# Editing a nanobody against a DUF433 domain-containing protein

The target was a DUF433 domain-containing protein from the Bacteroidota/Chlorobiota group.

Target sequence: MINDYIEVNPRKLGGTPVFRETRIPVYVLFDYLEEGYTVEAFLDQYDIDPDLVYGFMRALRGTFVTEEEIQA

Starting nanobody, numbered sequentially along the chain: QVQLVESGGGLVQAGGSLKVSCAASGRSSSRYILAWFRQAPGKEREFVSGITLPGYAHYADSVKGRFTISRDNTKNTVSLQMDSLKPEDTAVYYCAAGRPPGPYLDEPSDVDYWGQGTQVTVSS

Computed backbone of the complex, before any changes:
Amino acid sequence: MINDYIEVNPRKLGGTPVFRETRIPVYVLFDYLEEGYTVEAFLDQYDIDPDLVYGFMRALRGTFVTEEEIQA
Amino acid sequence: QVQLVESGGGLVQAGGSLKVSCAASGRSSSRYILAWFRQAPGKEREFVSGITLPGYAHYADSVKGRFTISRDNTKNTVSLQMDSLKPEDTAVYYCAAGRPPGPYLDEPSDVDYWGQGTQVTVSS
Repeated sequence: MINDYIEVNPRKLGGTPVFRETRIPVYVLFDYLEEGYTVEAFLDQYDIDPDLVYGFMRALRGTFVTEEEIQA
Repeated sequence: QVQLVESGGGLVQAGGSLKVSCAASGRSSSRYILAWFRQAPGKEREFVSGITLPGYAHYADSVKGRFTISRDNTKNTVSLQMDSLKPEDTAVYYCAAGRPPGPYLDEPSDVDYWGQGTQVTVSS
């Protein structure tokens, strides 16, 4: 799920998790959000497939959803 | 369309300071990462410094500790304070705007818009 959207490669930025097919660290998204910018503002600034970012966010949300809530 | 207009270049003695500024205007100009590049005579255009919309800065090794980039998102401007200037810093300084596939706008091939440049000359 999350691994569909991010990768860890020791030869890219010392193994810092990046969005797949880019050199953009996942933490950079959170740099924007912490300063009050939207996901759209982040997507405007970088050459990145929006589906990677939105897919990552949906997968991250899924890690906090219990099996009981999923089956409801 | 993005327009980039540099200002503040000039002649300065070695060891001196100078501030260059870039005003970005035009439709969707705030959507771009801004950076400074420079080109000395007979050399390739090279990265100097860049800054993200939230304010995270990156510098070329040759200018770290001497140059400080800043961004005013209200005016959509980026400035480069250049201290401890050396003759080797003599170049045309270009403002750049782009959307890189990495954390910084540090490759000329990733630049979508260039300014016309401002001359900085450091005399010995």

All structures and binding outcomes here are predictions from modeled interfaces, not measurements.

## Round 1: R99W

R99W made the nanobody far less likely to bind, by the model, than the starting design, which remained the template (the best design so far). In CDR3, R99 had lain against target D44, Q45 and Y46 and hydrogen-bonded to the backbone of L43, D44 and Y46. With tryptophan, no reliable complex emerged. A rigid indole probably could not replace a flexible side chain tipped with several hydrogen-bond donors.

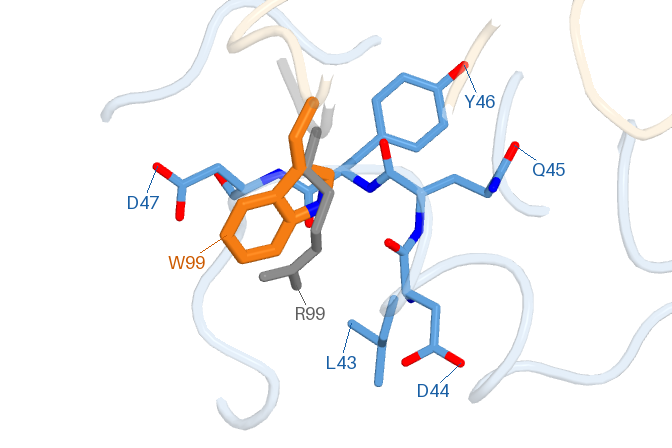
R99W is shown near target L43 to D47, with the old side chain gray, the new one orange and target residues blue. Only one of the repeated predictions is pictured each time, with dashes for its possible hydrogen bonds; the text goes by what most predictions agree on, which may be fewer bonds.

## Round 2: R99V

With R99V, the model judged binding less likely, and arginine stayed. Valine made contact with target Q45, Y46 and D47, but the hydrogen bonds to the target backbone disappeared. Since both a large and a small hydrophobic residue fell short, arginine's polar reach appeared to matter.

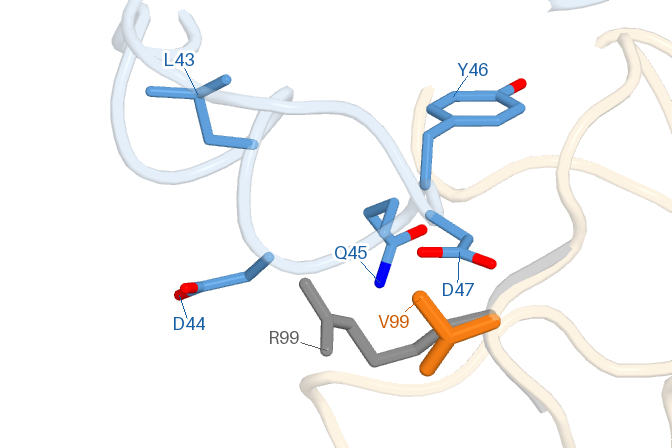
R99V is shown beside target L43, D44, Q45, Y46 and D47.

## Round 3: G102S

G102S left the predicted chance of binding about the same and was not adopted. Like glycine, serine at this CDR3 position only grazed target R23, I24 and Y46. Elsewhere, binder P101 gained contact with target D47, while binder S30 lost its backbone hydrogen bond to Q45.

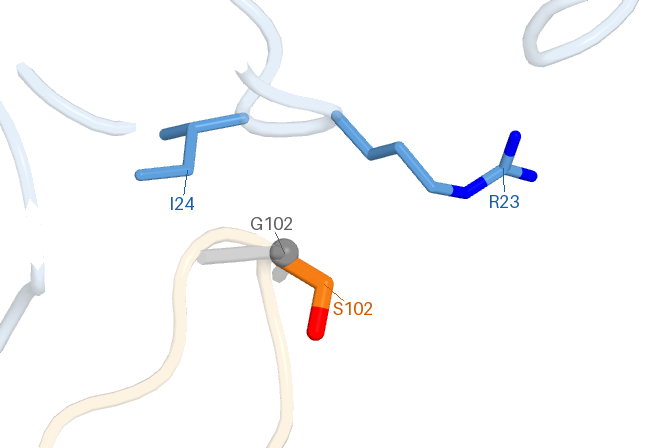
G102S is shown with target R23 and I24.

## Round 4: R31H

R31H made no appreciable difference to modeled binding, so the template stood. In CDR1, R31 had formed a salt bridge with target D44. Histidine substituted a hydrogen bond, still rested against D44 and kept the backbone hydrogen bond to Q45. A full positive charge therefore seemed dispensable here.

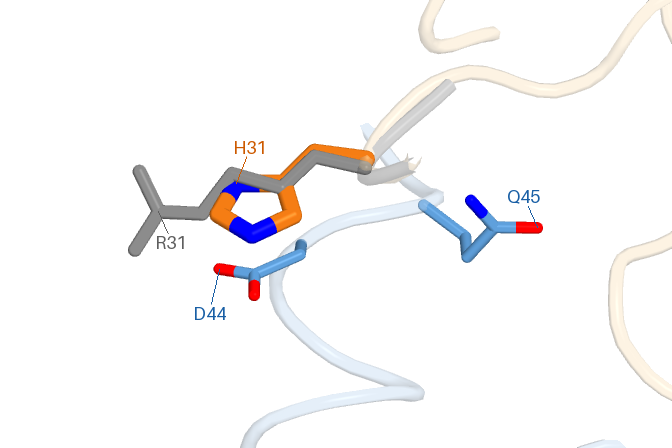
R31H is shown next to target D44 and Q45.

## Round 5: R31K

The R31K variant was about as likely to bind as the template, by the model, and was set aside. Lysine reproduced both the salt bridge to target D44 and the backbone bond to Q45. All three residues at this position could donate a hydrogen bond to a carboxylate, which may explain their equivalence.

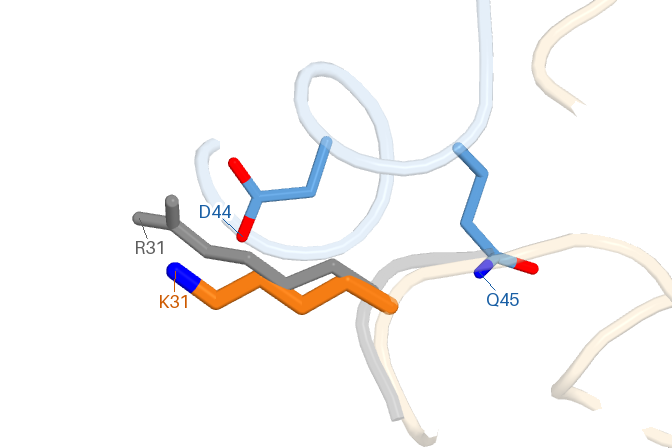
R31K is shown with target D44 and Q45.

## Round 6: P100L

P100L lowered the predicted likelihood of binding and was dropped. The CDR3 proline had rested on target Y46 while its backbone hydrogen-bonded to that of D47. The leucine variant could not be placed with confidence. Proline restricts backbone rotation, so it may have held the loop in shape for this pairing.

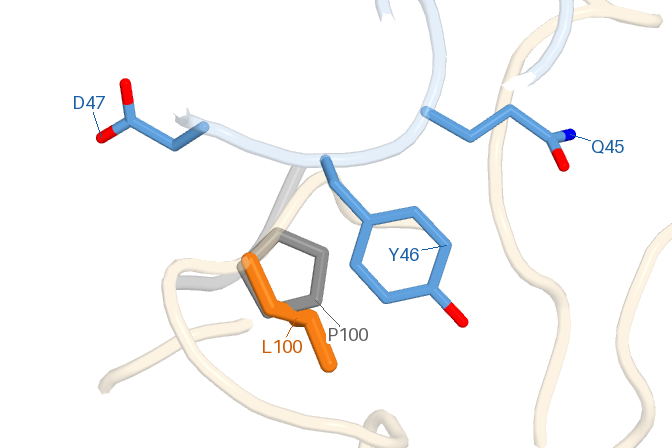
P100L is shown alongside target Q45, Y46 and D47.

## Round 7: P54H

After P54H, the nanobody was less likely to bind in the model, and proline was retained. In CDR2, P54 had nestled against target Y32, E35 and Y37. Histidine gave no dependable binding geometry, perhaps because a larger, more polar ring suited this partly aromatic patch poorly.

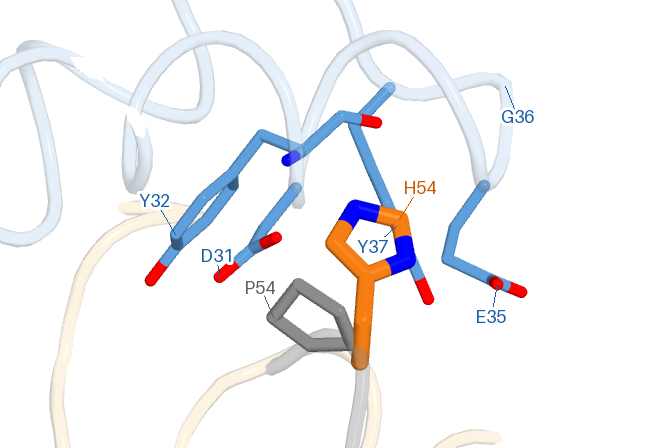
P54H, laid onto the template's pose, is shown with target D31, Y32, E35, G36 and Y37.

## Round 8: P100R

The model rated P100R less likely to bind, leaving the template unchanged. Arginine might have paired with target D47, but no convincing complex formed to replace proline's contacts with Y46 and D47. Similar losses with leucine and arginine pointed to a need for proline's compact, constrained shape.

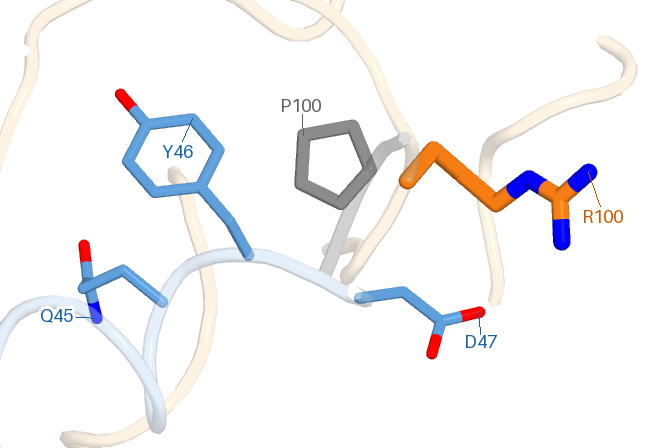
P100R is shown near target Q45, Y46 and D47.

## Round 9: P103A

P103A made binding more likely, by the model, and the variant became the template. Proline at this CDR3 position had touched target R23 and P25. Alanine gave up R23 but kept the P25 contact and the backbone hydrogen bond to Y46. Losing a contact does not explain a gain, though a freer backbone may have let the loop settle better.

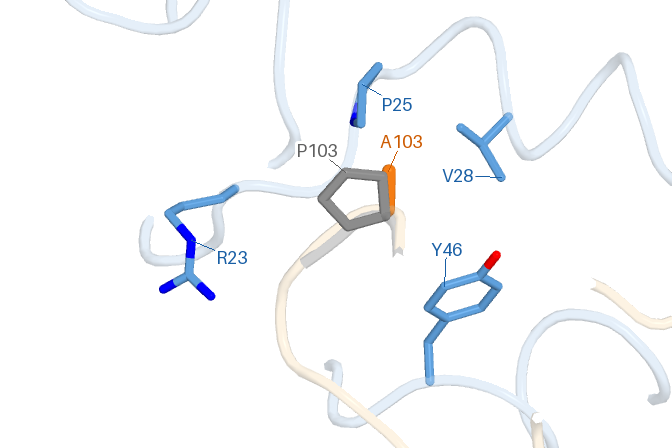
P103A is shown with target R23, P25, V28 and Y46.

## Round 10: I33M

Adding I33M raised the predicted likelihood of binding, and it was carried forward with P103A. Isoleucine in CDR1 had met target Q45 and Y46, whereas methionine met only Y46. The contacts alone again left the gain unexplained. An unbranched, flexible side chain with a polarizable sulfur may simply have fitted the aromatic ring better.

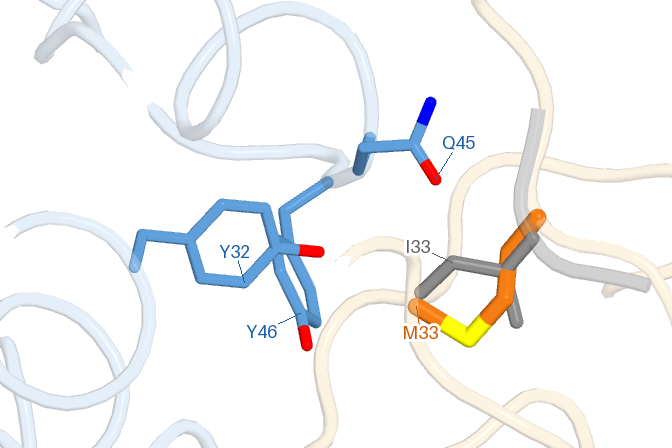
I33M is shown beside target Y32, Q45 and Y46.

## Round 11: L53I/G102L

The L53I/G102L variant was far less likely to bind, by the model, and neither edit was kept. L53 in CDR2 had lain against target Y32, Y37 and Q45, while G102 had only skimmed R23, I24 and Y46. Together the edits left no trustworthy complex. Either branching close to the backbone at 53 or added bulk at 102 could have been responsible.

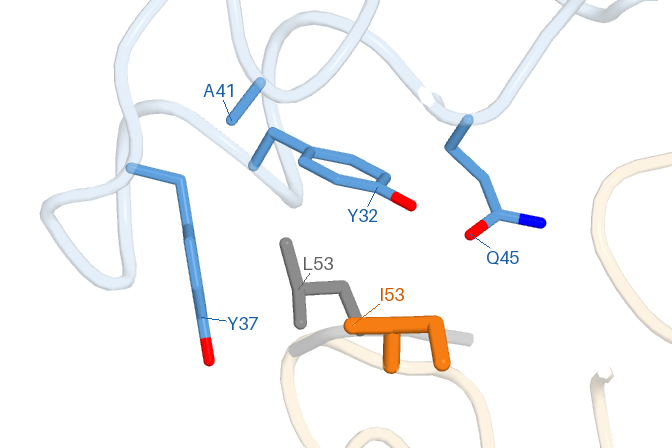
The L53I edit is shown with target Y32, Y37, A41 and Q45.

## Round 12: Y32F

Y32F in the binder left predicted binding essentially unchanged and was not retained. Tyrosine and phenylalanine at this CDR1 position both merely brushed target Q45, suggesting that the hydroxyl contributed little.

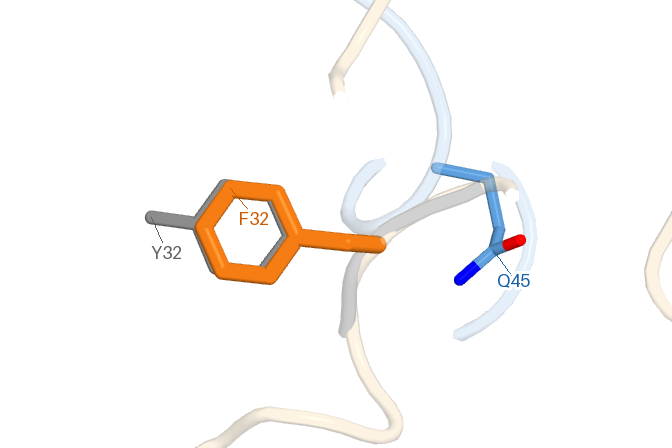
The binder's Y32F edit is shown near target Q45.

## Round 13: G98L

With G98L, binding became far less likely in the model, so glycine stayed. This CDR3 residue had only marginal contact with target Q45, yet leucine left the complex unresolved. Direct contacts did not account for so large a loss. Glycine may have provided the room or backbone angles needed to position the neighboring R99.

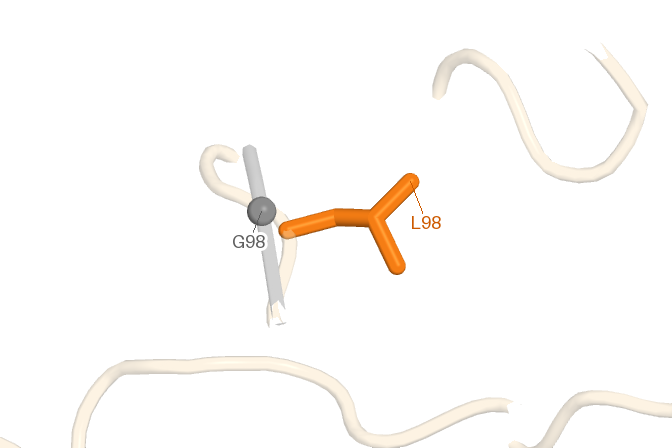
G98L is laid onto the template's pose, with no target residue close enough to be drawn.

## Round 14: Y32E/G98V

The model found Y32E/G98V far less likely to bind, and the pair was discarded. Both binder positions had been only lightly in touch with target Q45, and the variant had no well-defined placement. The previous round made the loss of glycine a plausible cause, but replacing an aromatic ring with a negative charge could also have contributed.

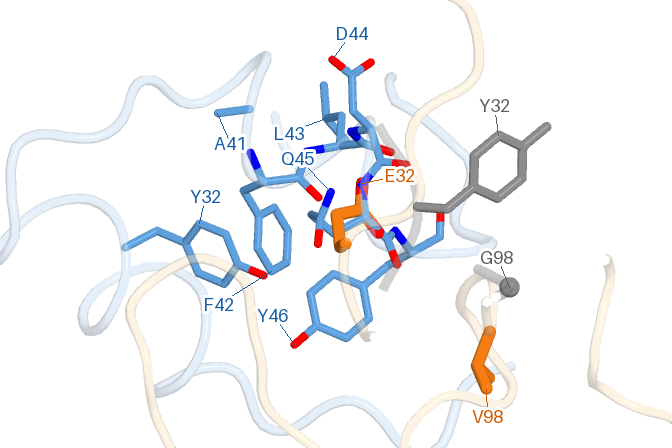
Y32E/G98V, laid onto the template's pose, is shown with target Y32 and A41 to Y46.

## Round 15: S30G

S30G was neutral for predicted binding, and serine remained. This CDR1 position hydrogen-bonded to target Q45 through its backbone, so glycine preserved the interaction without a side chain.

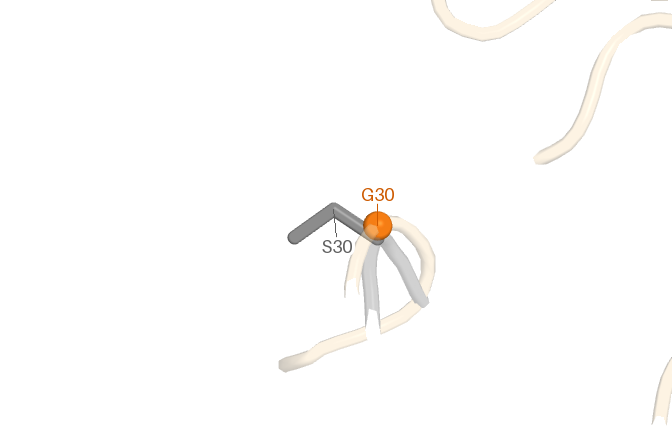
S30G is shown with no target residue close enough to be drawn.

## Round 16: S28D/G102S

S28D/G102S made the nanobody more likely to bind, by the model, and both edits joined the template. Position 28 in CDR1 had no persistent target contact as either serine or aspartate. S102 now rested against target R23, which glycine had only grazed. However, G102S alone had been neutral in round 3, before P103A and I33M. The gain could have come from S28D, from serine in its new surroundings, or from both.

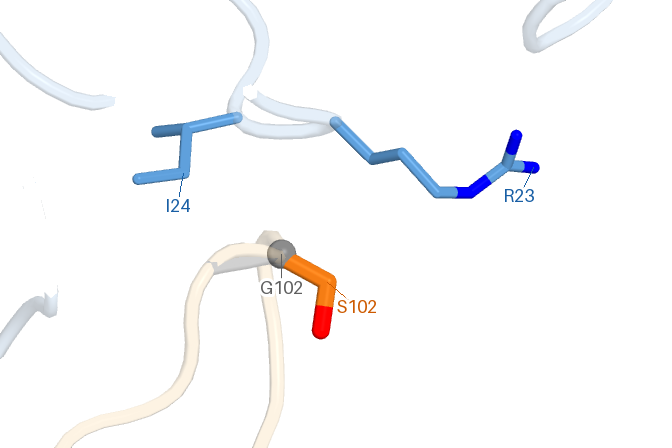
The G102S edit is shown with target R23 and I24.

## Round 17: P54L

P54L reduced the modeled likelihood of binding and was rejected. Leucine kept proline's contacts with target Y32, E35 and Y37 and also reached D31. Elsewhere, binder N73 lost its hydrogen bond to Y37, P100 lost contact with Y46, and A103 lost its backbone bond to Y46. The larger residue apparently shifted the interface. Together with P54H, this suggested that the site preferred a compact proline.

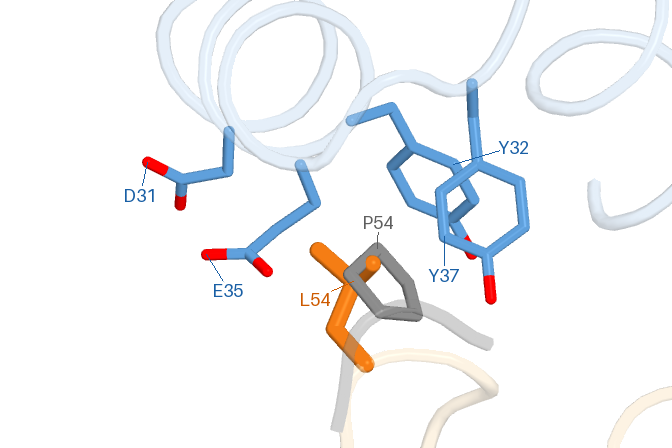
P54L is shown with target D31, Y32, E35 and Y37.

## The resulting design

The best design came from round 16 and carried S28D/I33M/G102S/P103A. By the model, it was far more likely to bind than the starting nanobody, although confidence in its interface was moderate.

Final sequence: QVQLVESGGGLVQAGGSLKVSCAASGRDSSRYMLAWFRQAPGKEREFVSGITLPGYAHYADSVKGRFTISRDNTKNTVSLQMDSLKPEDTAVYYCAAGRPPSAYLDEPSDVDYWGQGTQVTVSS

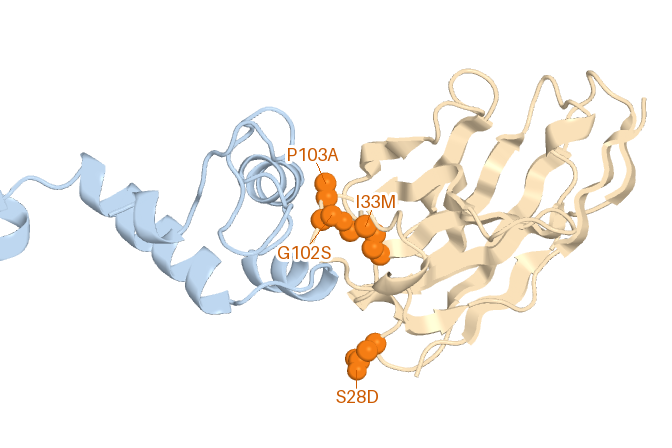
The final complex is shown with the target pale blue, the binder pale orange and side chains that differ from the start as orange spheres.

## What the target wanted

The predictions favored a binder centered on target D44 to D47. Binder R99 supplied a long hydrogen-bond donor to the target backbone, P100 a rigid contact with Y46, and M33 a flexible hydrophobic partner for the same ring. Facing D44, position 31 accepted arginine, lysine or histidine, while position 30 reached Q45 through its backbone.

At the patch around target Y32, E35 and Y37, the favored design kept hydrophobic L53 and compact P54, supported by the hydrogen bond from framework N73 to Y37 and by Y56 against D31. Near target R23 and P25, it used the backbone of P101 and the small side chains of S102 and A103.

The predictions disfavored hydrophobic replacements for R99, larger residues in place of P54 or P100, and bulk at G98. Preserving loop shape and backbone hydrogen bonds appeared to matter more than adding contacts.